The target is TsaE from Nonlabens, a protein that helps bacteria make the tRNA modification threonylcarbamoyladenosine.

Target sequence: MEYTLDQIDEAAQYVLACAKADTLLFPAEMGTGKTTLIKAICKLAGVQDEITSPTFSLVNEYQASRNKIFHFDLYRIKSLDELHDIGVEDYLDSAHLKLVEWPEVLMPLLTRYQLIDMQIIDKNKRAVRVSDVVNR

Its site combines helix, strand and loop residues, mixing nonpolar side chains with charged ones. A 72-residue minibinder faces it with two helices.

Starting binder: GPTFDEAFRYYWELAALIGRVRPSLRREAYKRLVEIAGDYREYSKLSPEERQRVVDKMIAFAAELRAFIAAQ

All structures and binding changes here are computed by a model, and none is measured.

Would Asp5Arg be a step backward for this binder?

Prediction: No, a step forward. On the binder's first helix, Asp5 sits near the like-charged target Glu29. Arginine instead forms a salt bridge with target Asp117 and rests against Gln119, so the gain probably comes from trading repulsion for attraction. This variant becomes the running best.

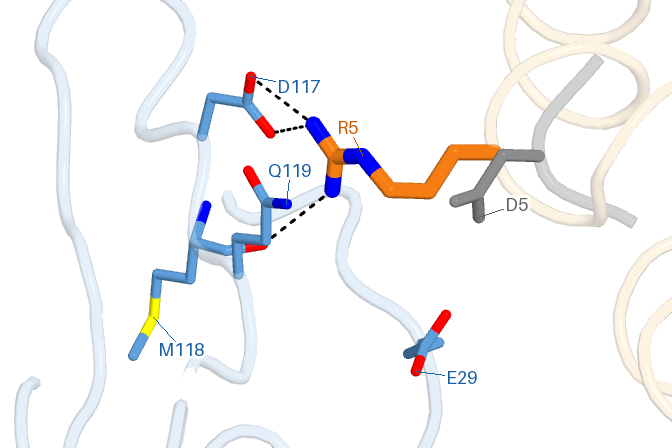
Asp5Arg near target Glu29, Asp117 and Gln119, with the old side chain gray, the new one orange and target residues blue. These views use one predicted model apiece and draw its polar contacts as dashes; a bond that most other predictions lack is treated as absent in the text.

How would binding shift if the binder took on Ala15Val?

Prediction: It would likely weaken. Ala15, on the first helix, only grazes target Glu104, Met107 and Pro108, whereas valine settles against Met107. That closer contact does not explain the loss. Alanine stays.

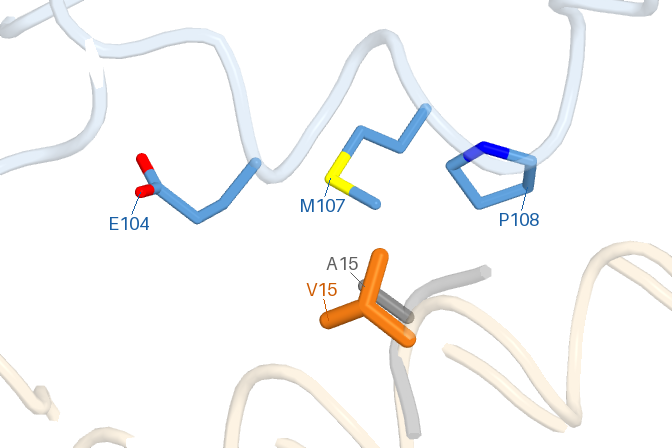
Ala15Val beside target Glu104, Met107 and Pro108.

How does the Val34Glu variant fare compared with the running best?

Prediction: It fares far worse. Val34, on the second helix, lightly brushes target Lys78, and with glutamate the binder cannot be placed reliably. Despite the nearby lysine, a charge may be costly this close to the site's nonpolar residues. The mutation is dropped.

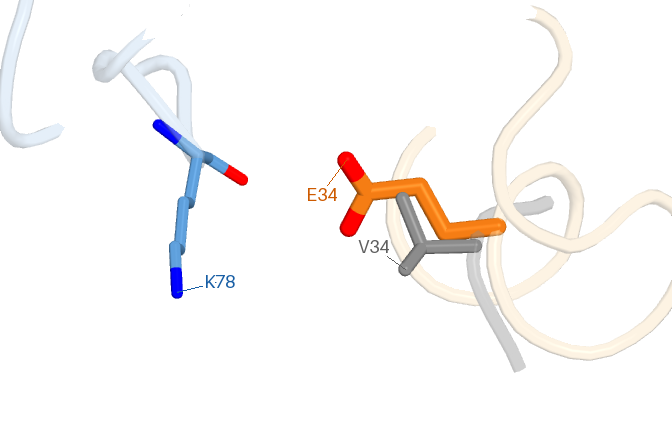
Val34Glu with target Lys78.

Would Ala15Val/Val34Tyr/Tyr40Leu set the binder back?

Prediction: No, it moves the binder forward. Tyr34 lies against target Leu80, Val105 and Pro108 and hydrogen-bonds to the Val105 backbone, while Val15 meets target Met107. On the second helix, Leu40 gives up tyrosine's hydrogen bond to target Glu104 and most of its packing against Trp102 and Glu104.

The whole binder also shifts. Its Phe4 reaches target Ala28, and its Phe8 reaches target Met107 and Leu115. Meanwhile, binder Ile18 leaves target Pro108, binder Tyr30 leaves target Leu80, and binder Arg27 loses a salt bridge to target Asp81. An aromatic ring plausibly suits the nonpolar patch, but no single mutation can take the credit. All three enter the running best.

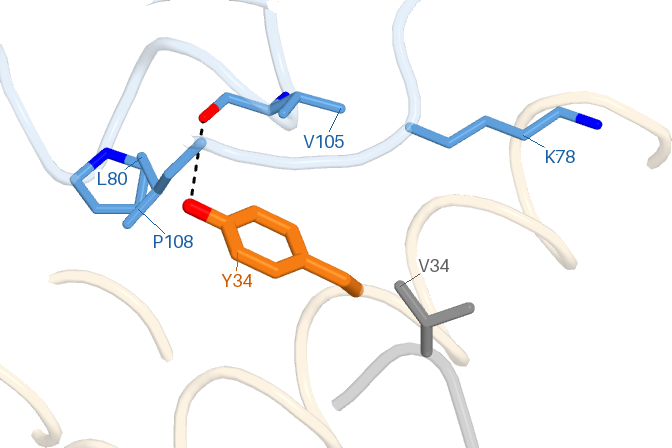
Val34Tyr among target Lys78, Leu80, Val105 and Pro108.

What would happen to binding with Arg5Tyr/Val15Glu/Tyr34Leu?

Prediction: It would probably not shift. Tyr5 touches target Asp117 and Gln119 without a salt bridge, while Glu15 stays against target Met107 and gains a bridge to Arg136. Leu34 retains only the packing against target Val105, and binder Trp12 loses touch with target Met107. Gains and losses may cancel, and the running best stands.

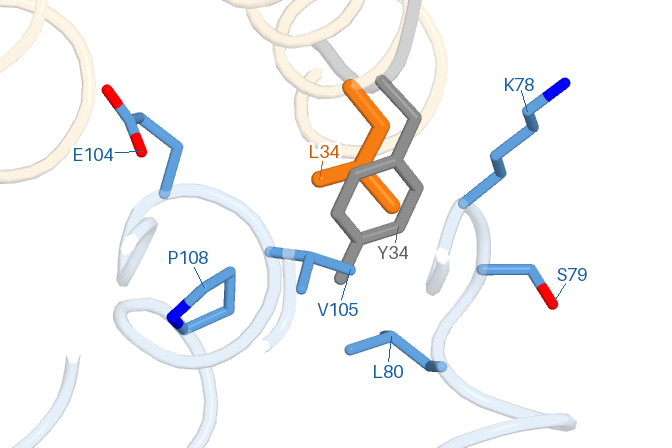
Tyr34Leu near target Leu80, Val105 and Pro108.

How does Arg41Ser compare with the running best?

Prediction: It does much worse. From the second helix, Arg41 leans on target Tyr75 and hydrogen-bonds to the backbones of Tyr75 and Ile77. Serine is presumably too short to reach this loop, and the model finds no dependable bound arrangement. Arginine stays.

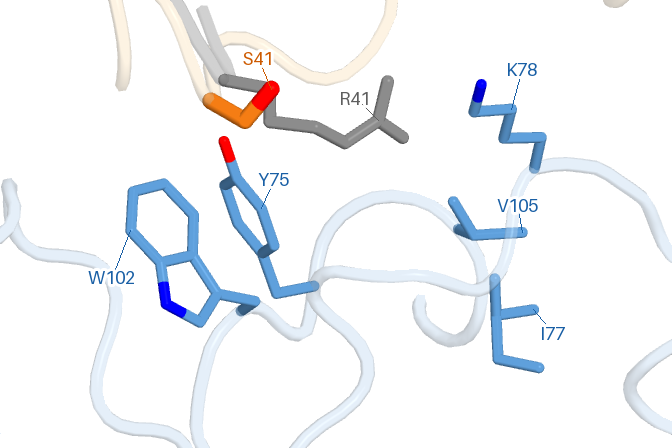
Arg41Ser laid onto the earlier design's pose, near target Tyr75 and Ile77.

Would Arg41Phe be a step backward?

Prediction: Yes, modelled binding worsens sharply, and the binder's placement becomes uncertain. Phenylalanine is bulky, but its ring cannot donate arginine's hydrogen bonds to the target backbone. Together with serine, it suggests that this position needs both reach and hydrogen-bond donors. Arg41 is kept.

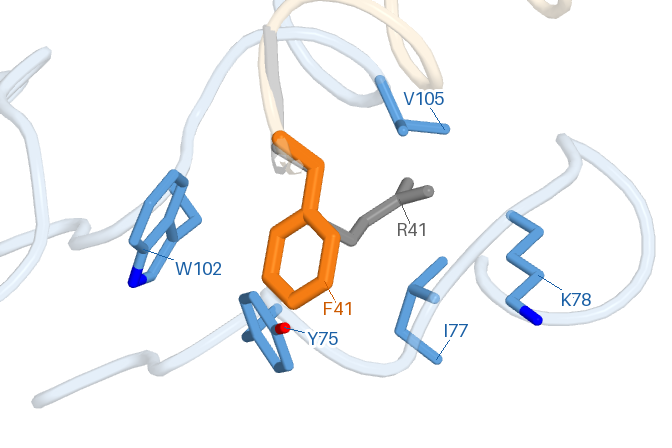
Arg41Phe overlaid on the earlier design's pose, with target Tyr75, Ile77 and Trp102.

How would binding respond to Tyr11Phe?

Prediction: It would likely weaken greatly. On the first helix, either ring lies against target Glu104 and Met107, but only tyrosine hydrogen-bonds to the Glu104 backbone. Since the mutation removes just a hydroxyl, that bond is the likely reason for the difference. Tyr11 remains.

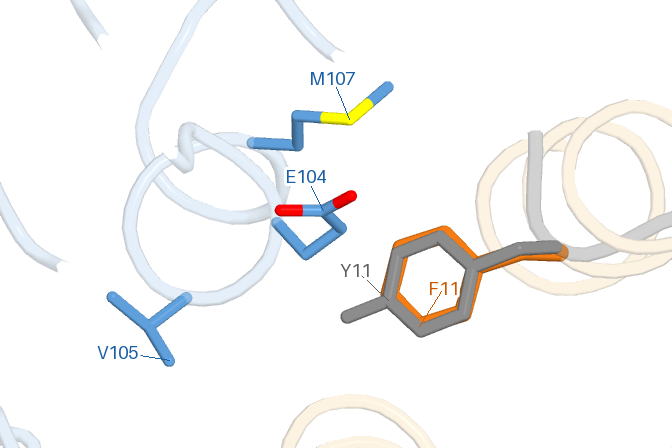
Tyr11Phe beside target Glu104, Val105 and Met107.

How does the Phe8Trp variant fare against the target?

Prediction: About as well as the running best. Both rings reach from the first helix to target Pro27, Glu104, Met107 and Leu115. Tryptophan adds a hydrogen bond to Glu104, which may merely replace one made with water. Phe8 is retained.

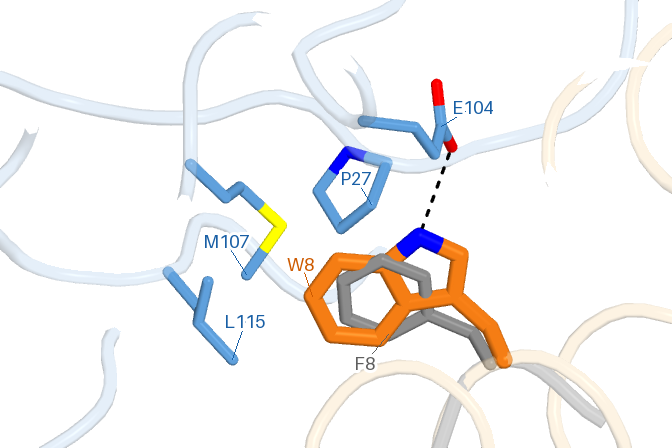
Phe8Trp among target Pro27, Glu104, Met107 and Leu115.

Would the binder lose ground with Phe4Trp?

Prediction: No, it is more like standing still. Near the start of the first helix, either residue covers target Pro27, Ala28 and Glu29. The larger ring finds no new partner, so phenylalanine seems sufficient and stays.

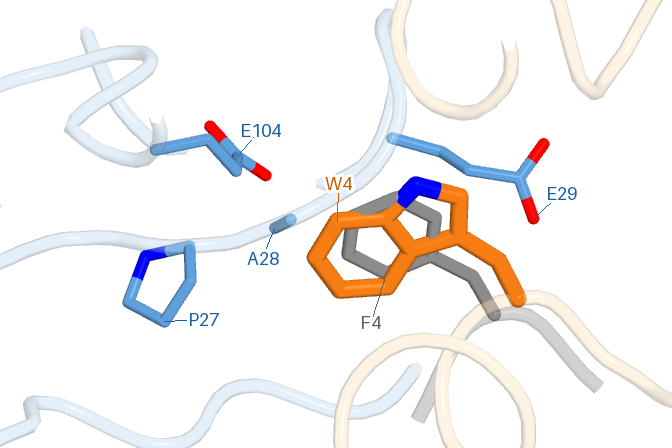
Phe4Trp with target Pro27, Ala28 and Glu29.

How would binding change if the binder took on Ser44Gly?

Prediction: It would probably hold steady. Ser44, on the second helix, makes a backbone hydrogen bond with target Glu29. Glycine only skims that residue, while binder Arg41 gains contact with target Lys78. The lost bond may be minor or compensated, and serine is kept.

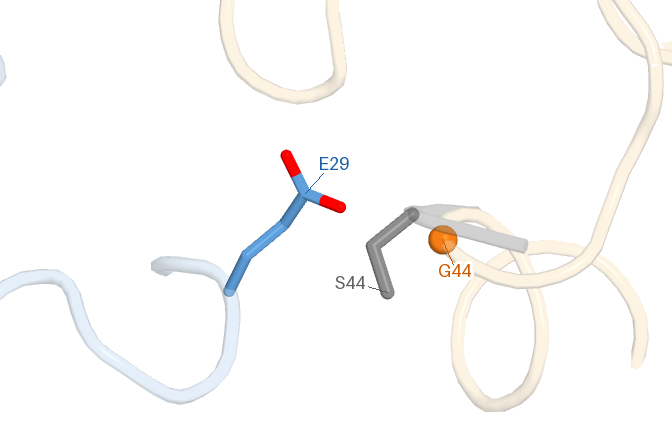
Ser44Gly next to target Glu29.

How does Leu33Arg measure up to the running best?

Prediction: It fares far worse. Leu33, on the second helix, hardly meets target Pro108, yet the arginine variant yields no trustworthy complex. So slight a contact does not explain the drop, though a long, charged side chain might disturb the binder's own packing. Leucine stays.

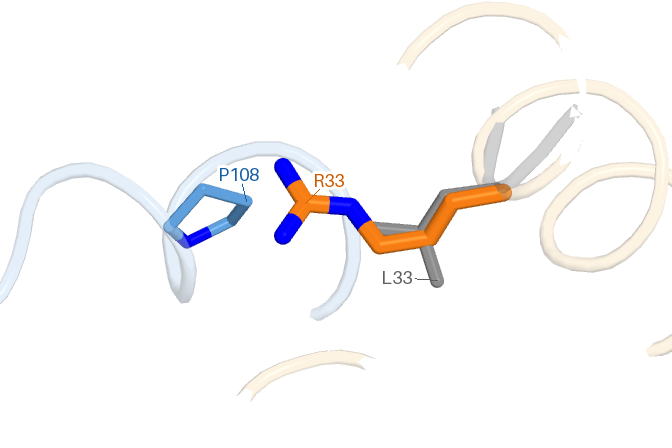
Leu33Arg placed on the earlier design's pose, near target Pro108.

Would Tyr11Ile/Tyr30Leu/Tyr34Leu be a setback?

Prediction: Yes, a large one, with no reliable placement on the target. The mutations remove the groups that bond binder Tyr11 and Tyr34 to the target backbone, along with the second-helix Tyr30 ring that rests on target Pro108. The earlier Tyr11Phe result makes position 11 a suspect, but the effects cannot be separated here. All three tyrosines remain.

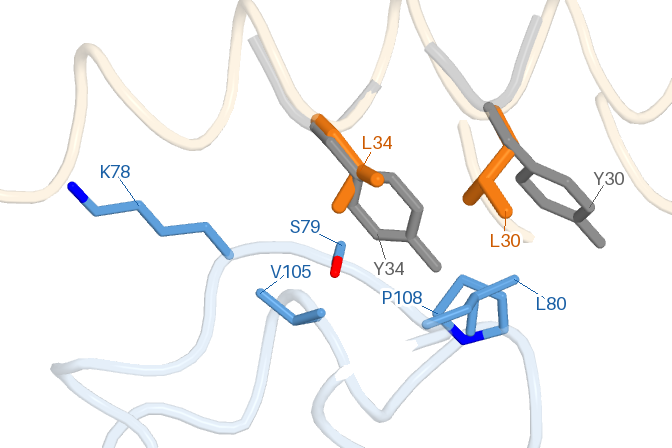
Tyr34Leu and Tyr30Leu laid onto the earlier design's pose, with target Leu80, Val105 and Pro108.

Which way would binding move with Arg5Leu/Phe8Met/Tyr43Arg?

Prediction: It would likely become much weaker, and the model cannot settle on a convincing complex. Leucine cannot make Arg5's salt bridge to target Asp117, and methionine lacks Phe8's flat ring. Tyr43, on the second helix, has only a glancing contact with target Glu29 to lose. Any of the three could contribute, and none is adopted.

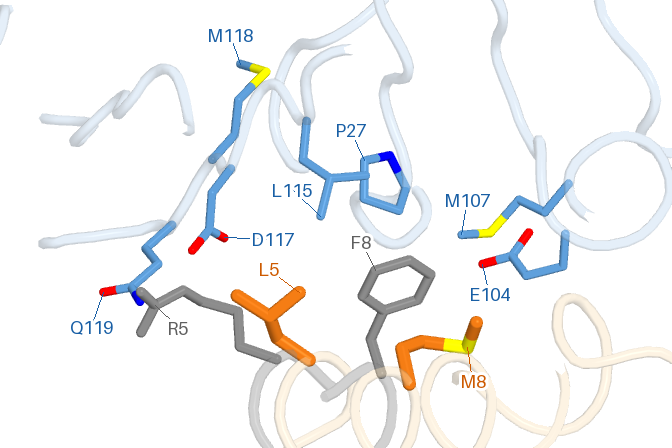
Phe8Met and Arg5Leu near target Pro27, Met107, Leu115 and Asp117.

Briefly, how does Trp12Ala fare compared with the running best?

Prediction: It fares better. On the first helix, Trp12 presses against target Met107, Leu115 and Val134 and hydrogen-bonds to Tyr113, whereas alanine scarcely reaches Met107. The contacts do not explain the gain, although the bulky ring may carry a cost in crowding. This variant becomes the running best.

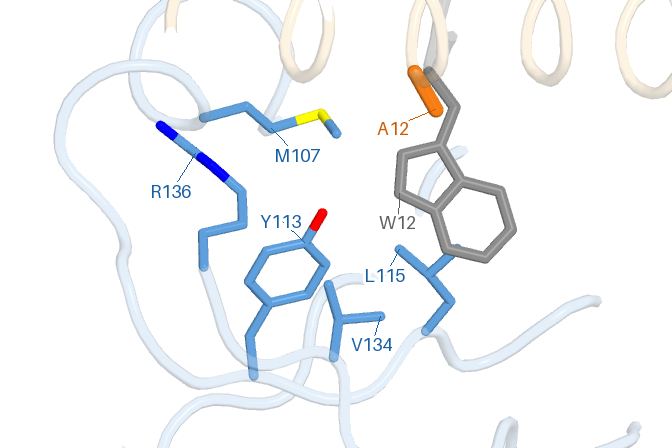
Trp12Ala with target Met107, Tyr113, Leu115 and Val134.

Would Phe8Asp take the binder backward?

Prediction: Yes, expected binding worsens greatly. Phe8 sits among target Pro27, Glu104, Met107 and Leu115, and the aspartate variant has no credible bound position. A small acid probably leaves the nonpolar surface uncovered while repelling Glu104. Phenylalanine stays.

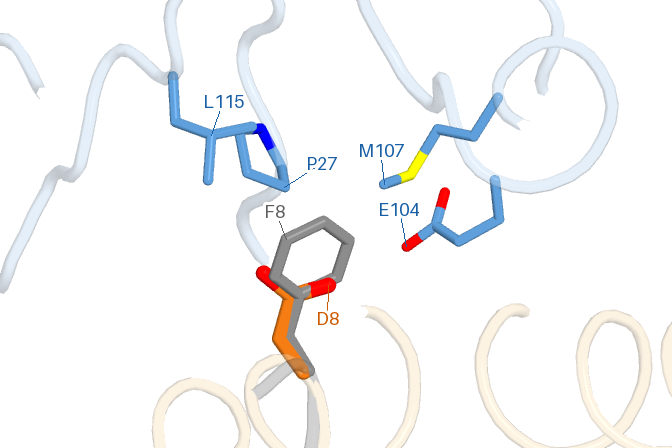
Phe8Asp overlaid on the earlier design's pose, among target Pro27, Glu104, Met107 and Leu115.

The best design overall carries Asp5Arg/Trp12Ala/Ala15Val/Val34Tyr/Tyr40Leu. It is predicted to bind far better than the start, with a confidently modelled interface.

Final binder: GPTFREAFRYYAELVALIGRVRPSLRREAYKRLYEIAGDLREYSKLSPEERQRVVDKMIAFAAELRAFIAAQ

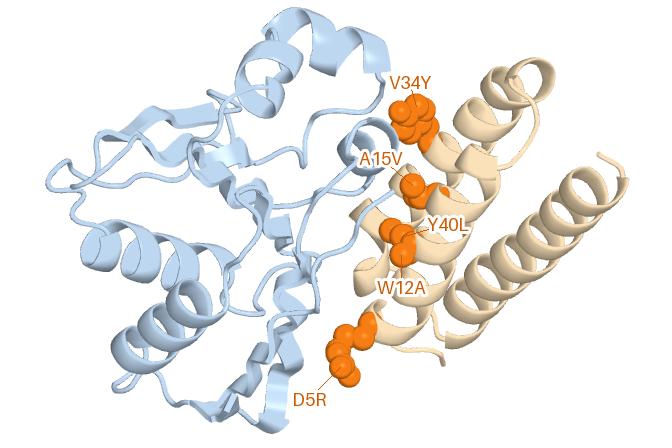
The final complex, with the target pale blue, the binder pale orange and the side chains that differ from the start as orange spheres.

On the binder's first helix, the predictions favor arginine at position 5 to pair with target Asp117, an aromatic ring at 8 to cover target Pro27, Met107 and Leu115, and tyrosine at 11 to bond with the backbone of target Glu104. Phenylalanine and tryptophan serve about equally at 4 and 8, while alanine is preferred to tryptophan at 12.

On the second helix, they favor arginine at 41 beside target Tyr75, although its bonds to the target backbone are absent from the final model. Tyrosine at 34 fits the target patch of Leu80, Val105 and Pro108, but its benefit appears only in combination with Leu40 and Val15, and Val15 alone is unfavorable.

The predictions argue against acids at binder positions 5, 8 and 34, arginine at 33, serine or phenylalanine at 41, and loss of the hydroxyl at 11. Overall, they favor rings over the target's nonpolar patches and well-placed polar groups, with no dependable reward for extra bulk.